# A nanobody against an AsnC family regulator

The target was an AsnC family transcriptional regulator from Paracoccaceae, possibly a single domain of the full protein.

Target sequence: MALVFVQIRCTPGRTYEVADAIWDREVVSELYSTSGEYDLIAKVYIPEGEDVGHYLSSRLFDIDGIQRTLTTMTFKAF

Starting nanobody (VHH): QVQLVESGGGLVQAGGSLRLSCAASGFTISNAIFYWYRQAPGKEREWVAAIDVRGGSTRYADSVKGRFTISRDNAKNTVYLQMNSLKPEDTAVYYCNVWIELRPGDWRPYWGQGTQVTVSA

Here is the predicted structure of the unmutated complex.
Amino acid sequence: MALVFVQIRCTPGRTYEVADAIWDREVVSELYSTSGEYDLIAKVYIPEGEDVGHYLSSRLFDIDGIQRTLTTMTFKAF
Amino acid sequence: QVQLVESGGGLVQAGGSLRLSCAASGFTISNAIFYWYRQAPGKEREWVAAIDVRGGSTRYADSVKGRFTISRDNAKNTVYLQMNSLKPEDTAVYYCNVWIELRPGDWRPYWGQGTQVTVSA
């Protein structure tokens, strides 16, 4: 399992609606609203052997109200 | 600059067929993920079909499965939606949407202007 963080920018006024949809997909382990350029940050475990881009896109990109995502790979937990 | 241009919409009788095209420019579709959506008057926009161009995998909404086929032609930089056995309930504006990875991990969606499909009884 690889761990990634996904920052998600939402259509203004629809952040909680998008967050509920993301949560219902059961793809994220944790999901938070954030300040700054992005509105949400998700903690996602990627199954071994999966392409990160394909894994996330098949599970998130058909949710209406997402304007941008930025995935940050991790290497080591402390 | 990314552009998507839909074409192929029109009027058709129930039971008929149409093929929608989404011509892409400003990027190469080989690594993009395409969606078709539709929106009927007074209704929320709904997802119809998806193709992950890199792997060729496709997905369909239950309401169109077996009747609609999404495909691509990388040489023409174009994605298609073949719509068969059309029903009045398929009447909507159809939109092409693409997600492009601009930099590693940085995915952004782009939308076409839409094309009207009207299916008469």

The site on the target ran from a helix carrying H54, S57 and S58, through a loop containing F61, D62, D64 and I66, into a strand spanning Q67 to T71. In the starting design, the nanobody's CDR3 lay along the strand, CDR1 met target F61, and CDR2 and the framework supplied arginines to the acidic loop.

Every structure and outcome here came from computational prediction, not from an assay. Each round modified the incumbent, the best design up to that point. Numbering is sequential along each chain and follows no antibody scheme, and residues belong to the nanobody unless marked as the target's.

## CDR1 position 35 and CDR3 position 108

Round 1 made the CDR1 substitution Y35T, and computed binding stayed about level. The tyrosine had hydrogen-bonded to the backbone of target S57 and rested against target F61, whereas threonine only grazed target D62. The tyrosine's contacts apparently brought little net benefit. The starting design remained the incumbent.

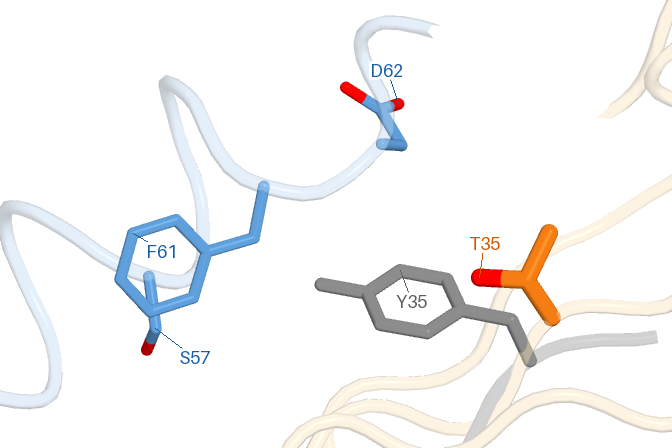
Y35T beside target S57, F61 and D62, with the old side chain in gray, the new one in orange and target residues in blue. Only one of the repeated predictions is pictured each time, with dashes for its possible hydrogen bonds; the discussion ignores those that don't recur across predictions.

Round 2 combined Y35S with R108M in CDR3, and the pair came out ahead in the prediction, becoming the incumbent. S35 made no lasting contact, and D52 lost its hydrogen bond to target H54. R108 had pressed against target R68, bringing two positive charges together, while the neutral methionine just brushed target R9, Q67 and R68. Relief of that repulsion was a plausible cause, though neither substitution was tested alone.

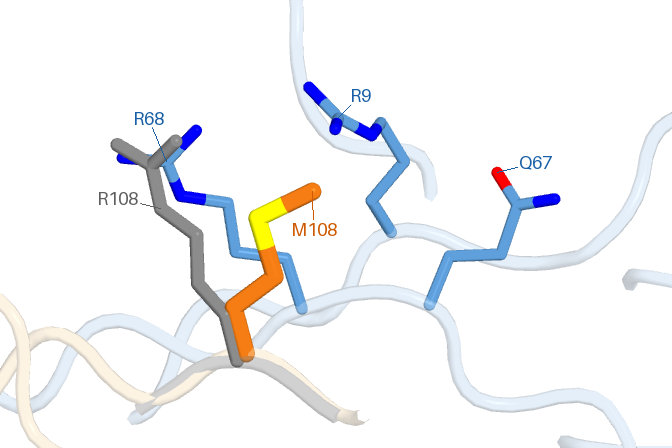
R108M near target R9, Q67 and R68.

With M108E in round 3, computed binding went down sharply. The methionine's light contacts gave way to a complex that could not be placed reliably. A glutamate near target R9 and R68 might have seemed a natural charge match, and the contacts did not explain the loss. M108 was retained.

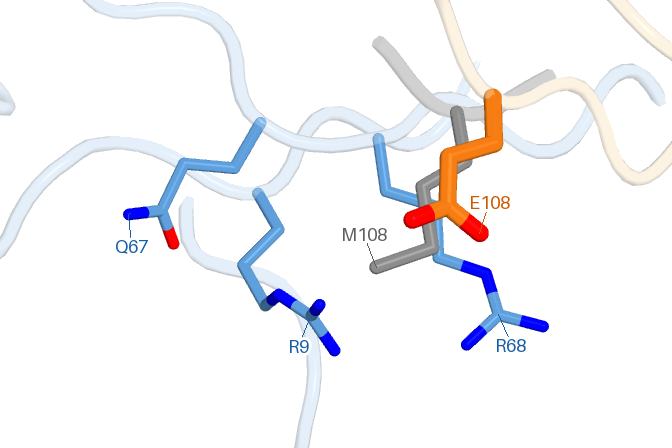
M108E with target R9, Q67 and R68.

## CDR2 and the strand-facing residues of CDR3

Round 4 paired D52N in CDR2 with W107F in CDR3 and came out far behind in the prediction. In the incumbent, D52 scarcely reached target H54, while W107 lay against target F61 and shared a backbone hydrogen bond with target T69. Both substitutions were chemically conservative, yet the variant had no dependable binding geometry. It was dropped, with the cause unresolved between the two.

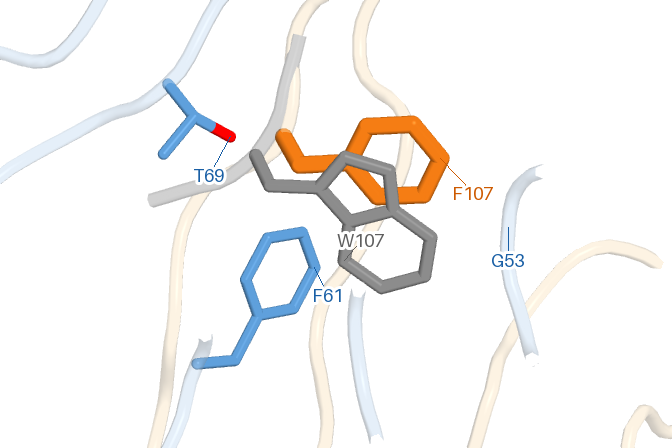
W107F with target G53, F61 and T69.

In round 5, the CDR2 substitutions D52T and R59K sent computed binding down and were not kept. T52 remained as marginal at target H54 as the aspartate had been. R59 had packed against target S58, which lysine hardly reached. Lysine preserves the charge but lacks arginine's broad, flat end, so poorer packing may have contributed, although D52T could not be excluded.

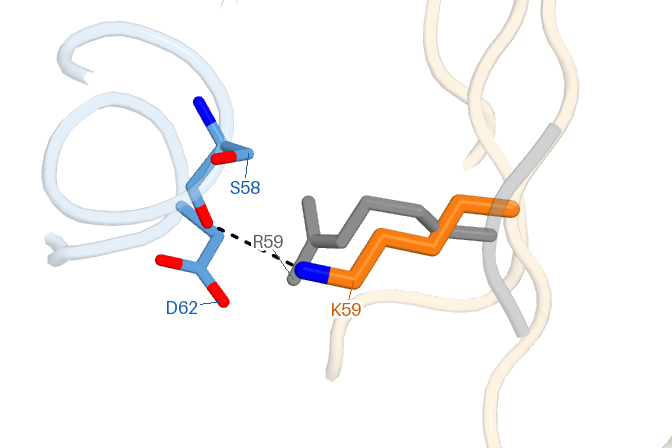
R59K beside target S58 and D62.

Round 6 introduced W99Y and D106N in CDR3, and computed binding fell steeply. W99 had hydrogen-bonded to the backbone of target F61 and nestled against target F61, I66 and T69. D106 had formed a salt bridge with target R68 and touched target L70. No trustworthy pose emerged for the variant. The smaller ring, the lost charge or both could have been responsible, and the incumbent stood.

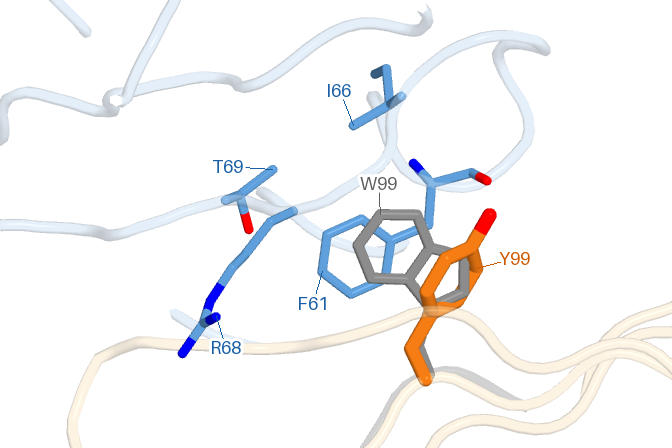
W99Y, with the variant laid onto the earlier design's pose, among target F61, I66, R68 and T69.

W107N, in round 7, came out roughly even in the prediction and was not adopted. Like tryptophan, asparagine contacted target F61 and held the backbone hydrogen bond to target T69. This suggested that the main chain mattered more here than the large aromatic ring.

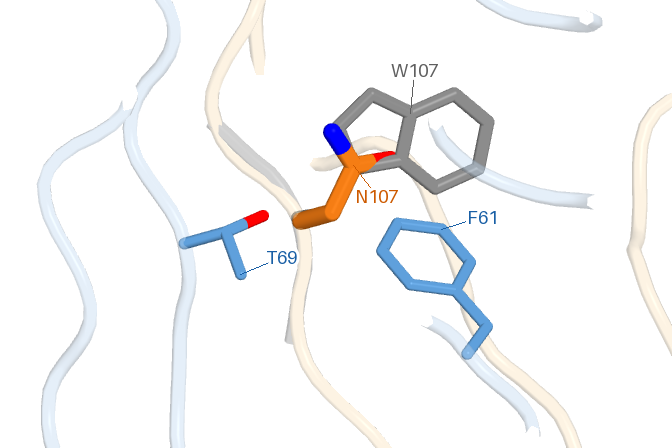
W107N next to target F61 and T69.

Round 8 tried D106W with P109Q in CDR3, and the variant finished far behind the incumbent in the prediction. D106 had paired with target R68 and P109 had leaned on target Q67, but the new complex was too uncertain to read. Replacing a small acid with a bulky ring was a possible cause that could not be separated from the proline substitution. Both were discarded.

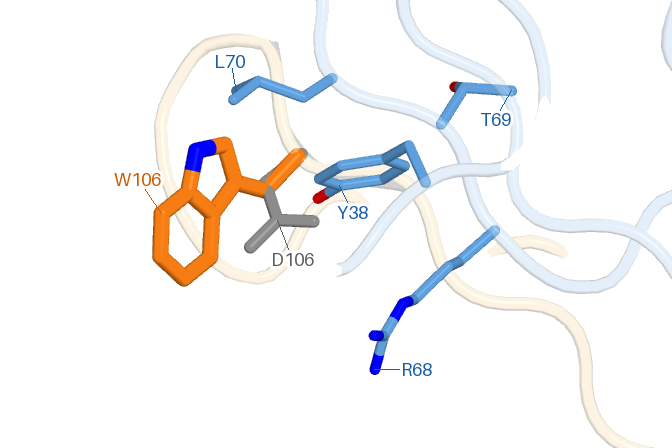
D106W with target Y38, R68, T69 and L70.

## The target's F61 loop and the start of its strand

Round 9 returned to CDR1 with S35M, and computed binding went up by a large margin. Where serine had made no stable contact, methionine packed against target F61 and D62. Framework Y37 also gained contact with target D64, although E44 came close to the like-charged target E17. A long, flexible, nonpolar side chain probably fitted a space that serine and threonine were too short to fill and that rigid tyrosine suited less well. M35 joined M108 in the incumbent.

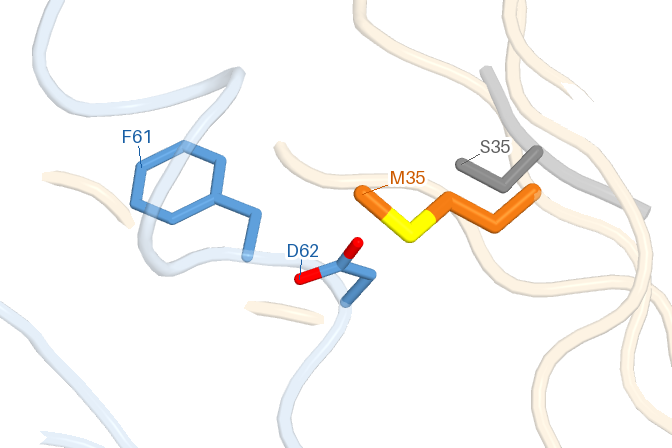
S35M beside target F61 and D62.

In round 10, P109S in CDR3 came out far ahead in the prediction and was carried forward. Serine kept the packing against target Q67 and added a backbone-to-backbone hydrogen bond with it. W99 gained contacts with target Q67 and R68, and M108 settled against target R68. Proline has no backbone NH to donate, so replacing it likely let CDR3 extend its pairing with the target strand.

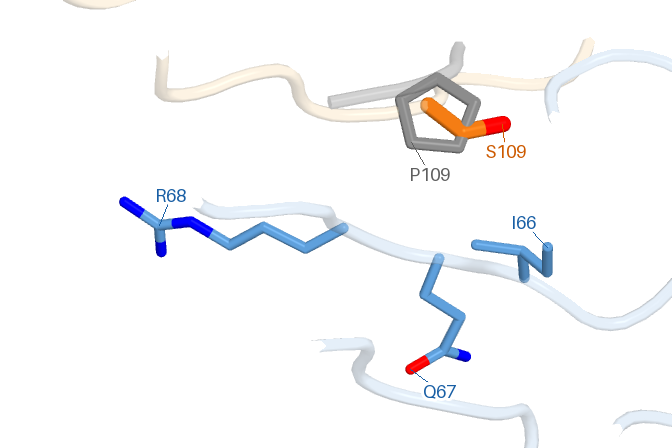
P109S alongside target I66, Q67 and R68.

Round 11 combined I33T in CDR1 with W107E in CDR3, and computed binding went down, leaving the incumbent in place. I33 had touched target F61, a contact that threonine lost. E107 preserved both the contact with target F61 and the backbone bond to target T69, and D52 regained its hydrogen bond to target H54. More polar surroundings for the target's phenyl ring could explain the decline, through either substitution or both.

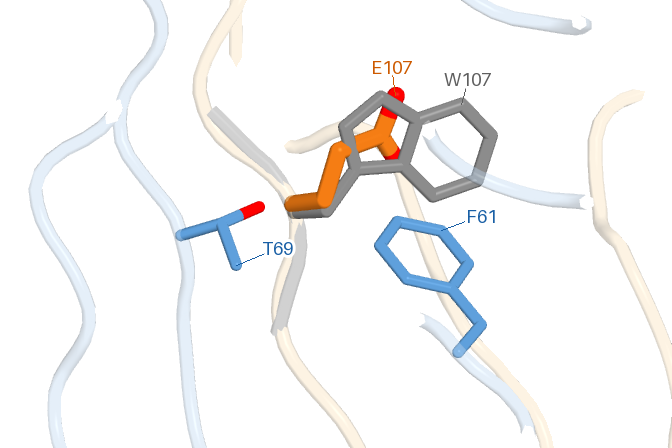
W107E near target F61 and T69.

## CDR1 and the CDR3 stretch from 105 to 109

Computed binding was essentially unchanged by S30T in round 12. Neither residue at this CDR1 position made a persistent contact with the target. R103 no longer sat near the like-charged target R68, but this brought no evident gain, and S30 stayed.

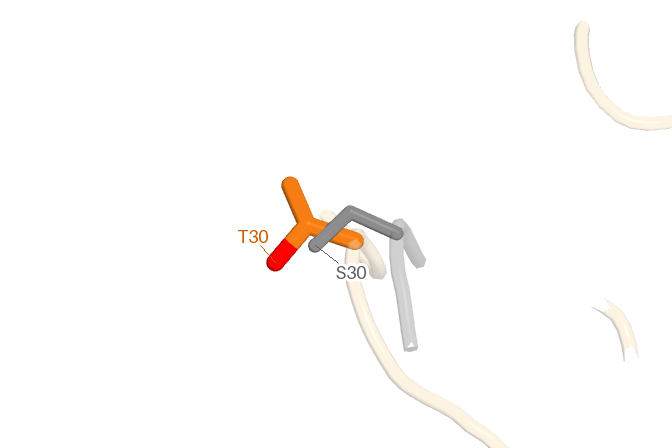
S30T, with no target residue close enough to be drawn.

Round 13 made M35D and D106Q together, and they came out far behind in the prediction. The nanobody adopted a different pose, in which D35 had lost the methionine's contacts with target F61 and D62. Q106 still touched target L70 and hydrogen-bonded to target T72, but the salt bridge to target R68 was gone. An acid facing the acidic loop and a missing charge pair were both plausible costs. Neither substitution was kept.

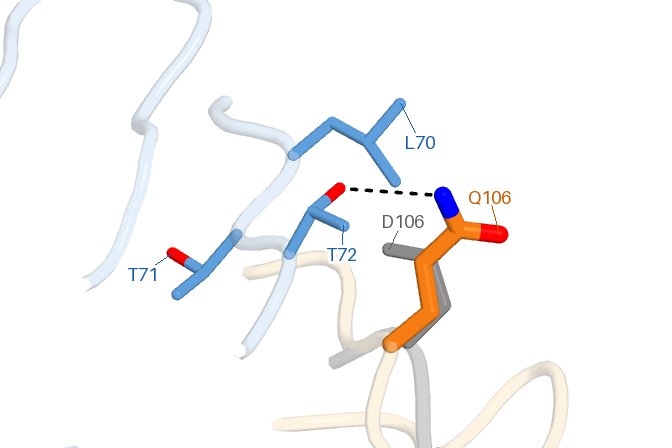
D106Q, with the old binder laid onto the new pose, beside target L70, T71 and T72.

G105Y and S109I, in round 14, drove computed binding far down and were set aside. Both positions kept their backbone bonds, to target T71 and Q67 respectively. Y105 added packing against target V52, T71 and M73, and I109 reached target I66. However, the pose shifted: Y37 met target D62 and R59 met target H54, while I33 and M35 left target F61 and M35 also left target D62. Extra bulk at one or both positions may have levered CDR1 off the loop.

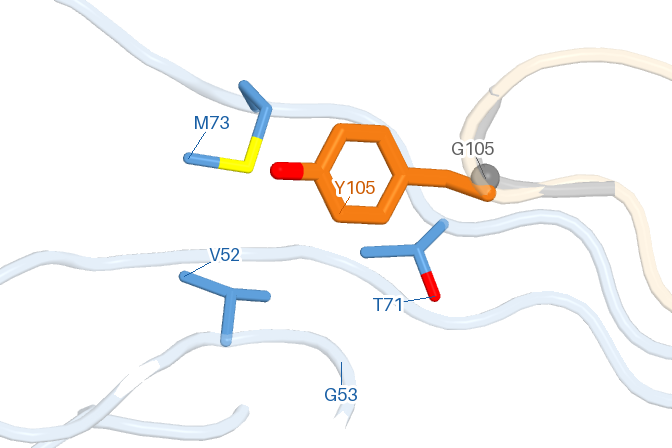
G105Y among target V52, G53, T71 and M73.

Round 15 tested I33V in CDR1, which about tied with the incumbent in the prediction and did not replace it. Valine still rested on target F61, so a slightly shorter nonpolar side chain seemed sufficient.

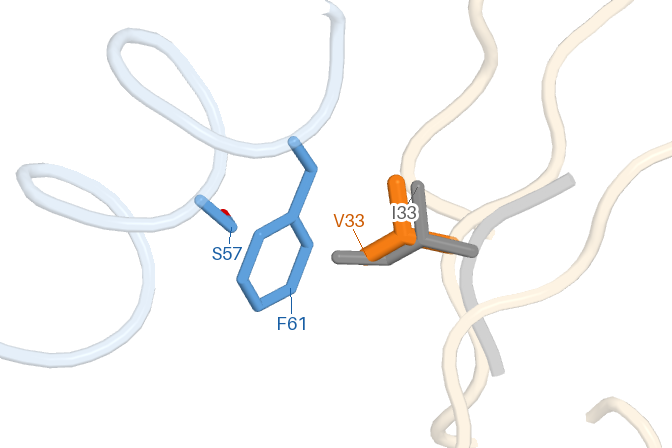
I33V next to target S57 and F61.

In round 16, computed binding went down with D106V. Valine only skimmed target R68, T69 and L70, giving up the aspartate's salt bridge and packing. M108 also lost its contact with target R68, while Y37 gained one with target D62. This single substitution isolated a contribution from D106, probably through its charge, and the aspartate stayed.

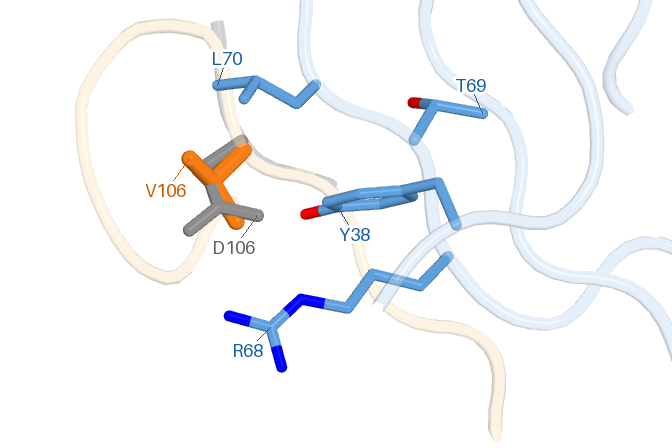
D106V with target Y38, R68, T69 and L70.

Round 17 made S109A, and computed binding barely moved, so S109 remained. Alanine preserved both the backbone hydrogen bond and the packing with target Q67. That supported the inference that serine's advantage over proline came from the backbone and owed little to the hydroxyl.

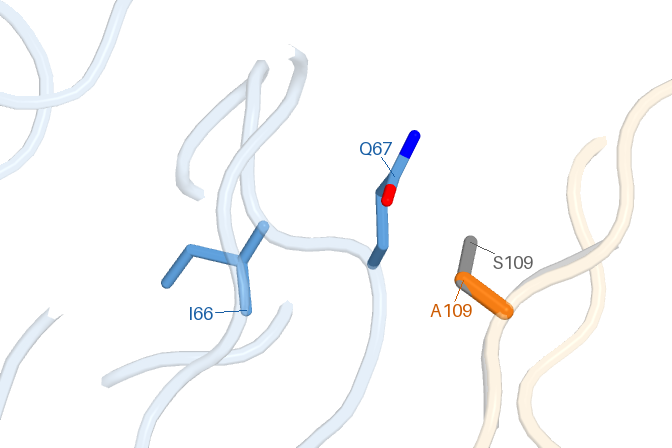
S109A beside target I66 and Q67.

## The whole interface

The best design was the incumbent from round 10. It differed from the start by Y35M, R108M and P109S, and came out far ahead of it in the prediction.

Final nanobody: QVQLVESGGGLVQAGGSLRLSCAASGFTISNAIFMWYRQAPGKEREWVAAIDVRGGSTRYADSVKGRFTISRDNAKNTVYLQMNSLKPEDTAVYYCNVWIELRPGDWMSYWGQGTQVTVSA

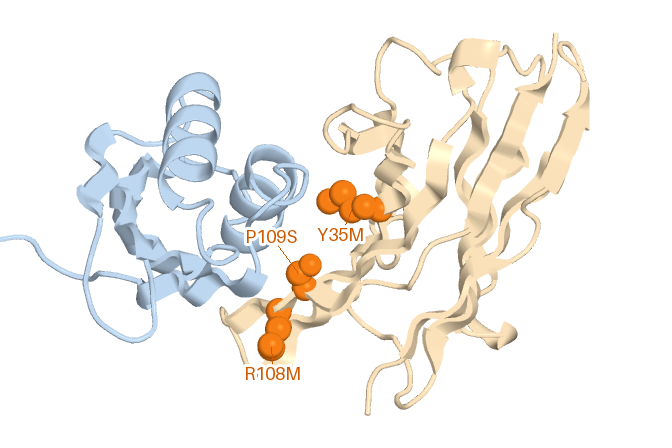
The final complex, with the target in pale blue, the binder in pale orange and the side chains that differ from the start as orange spheres.

The predictions favored a binder that paired with the target's strand and covered the neighboring loop. Along the strand, the backbones of positions 105, 107 and 109 bonded to target T71, T69 and Q67. Position 109 did best with a small residue offering a backbone NH, either serine or alanine. Position 107 accepted tryptophan or asparagine. Beside target R68, the favored arrangement was an aspartate at 106 and a neutral methionine at 108.

At the loop, the predictions favored nonpolar cover for target F61, with methionine at 35 and isoleucine or valine at 33. W99 spanned loop and strand, and R45 and R59 formed salt bridges with target D64 and D62, though none of these three was tested alone.

The predictions argued against proline at 109, glutamate at 108 and valine at 106. More tentatively, since the evidence came from paired substitutions, they disfavored an acid at 35, a polar residue at 33, a smaller ring at 99 and added bulk at 105, 106 or 109.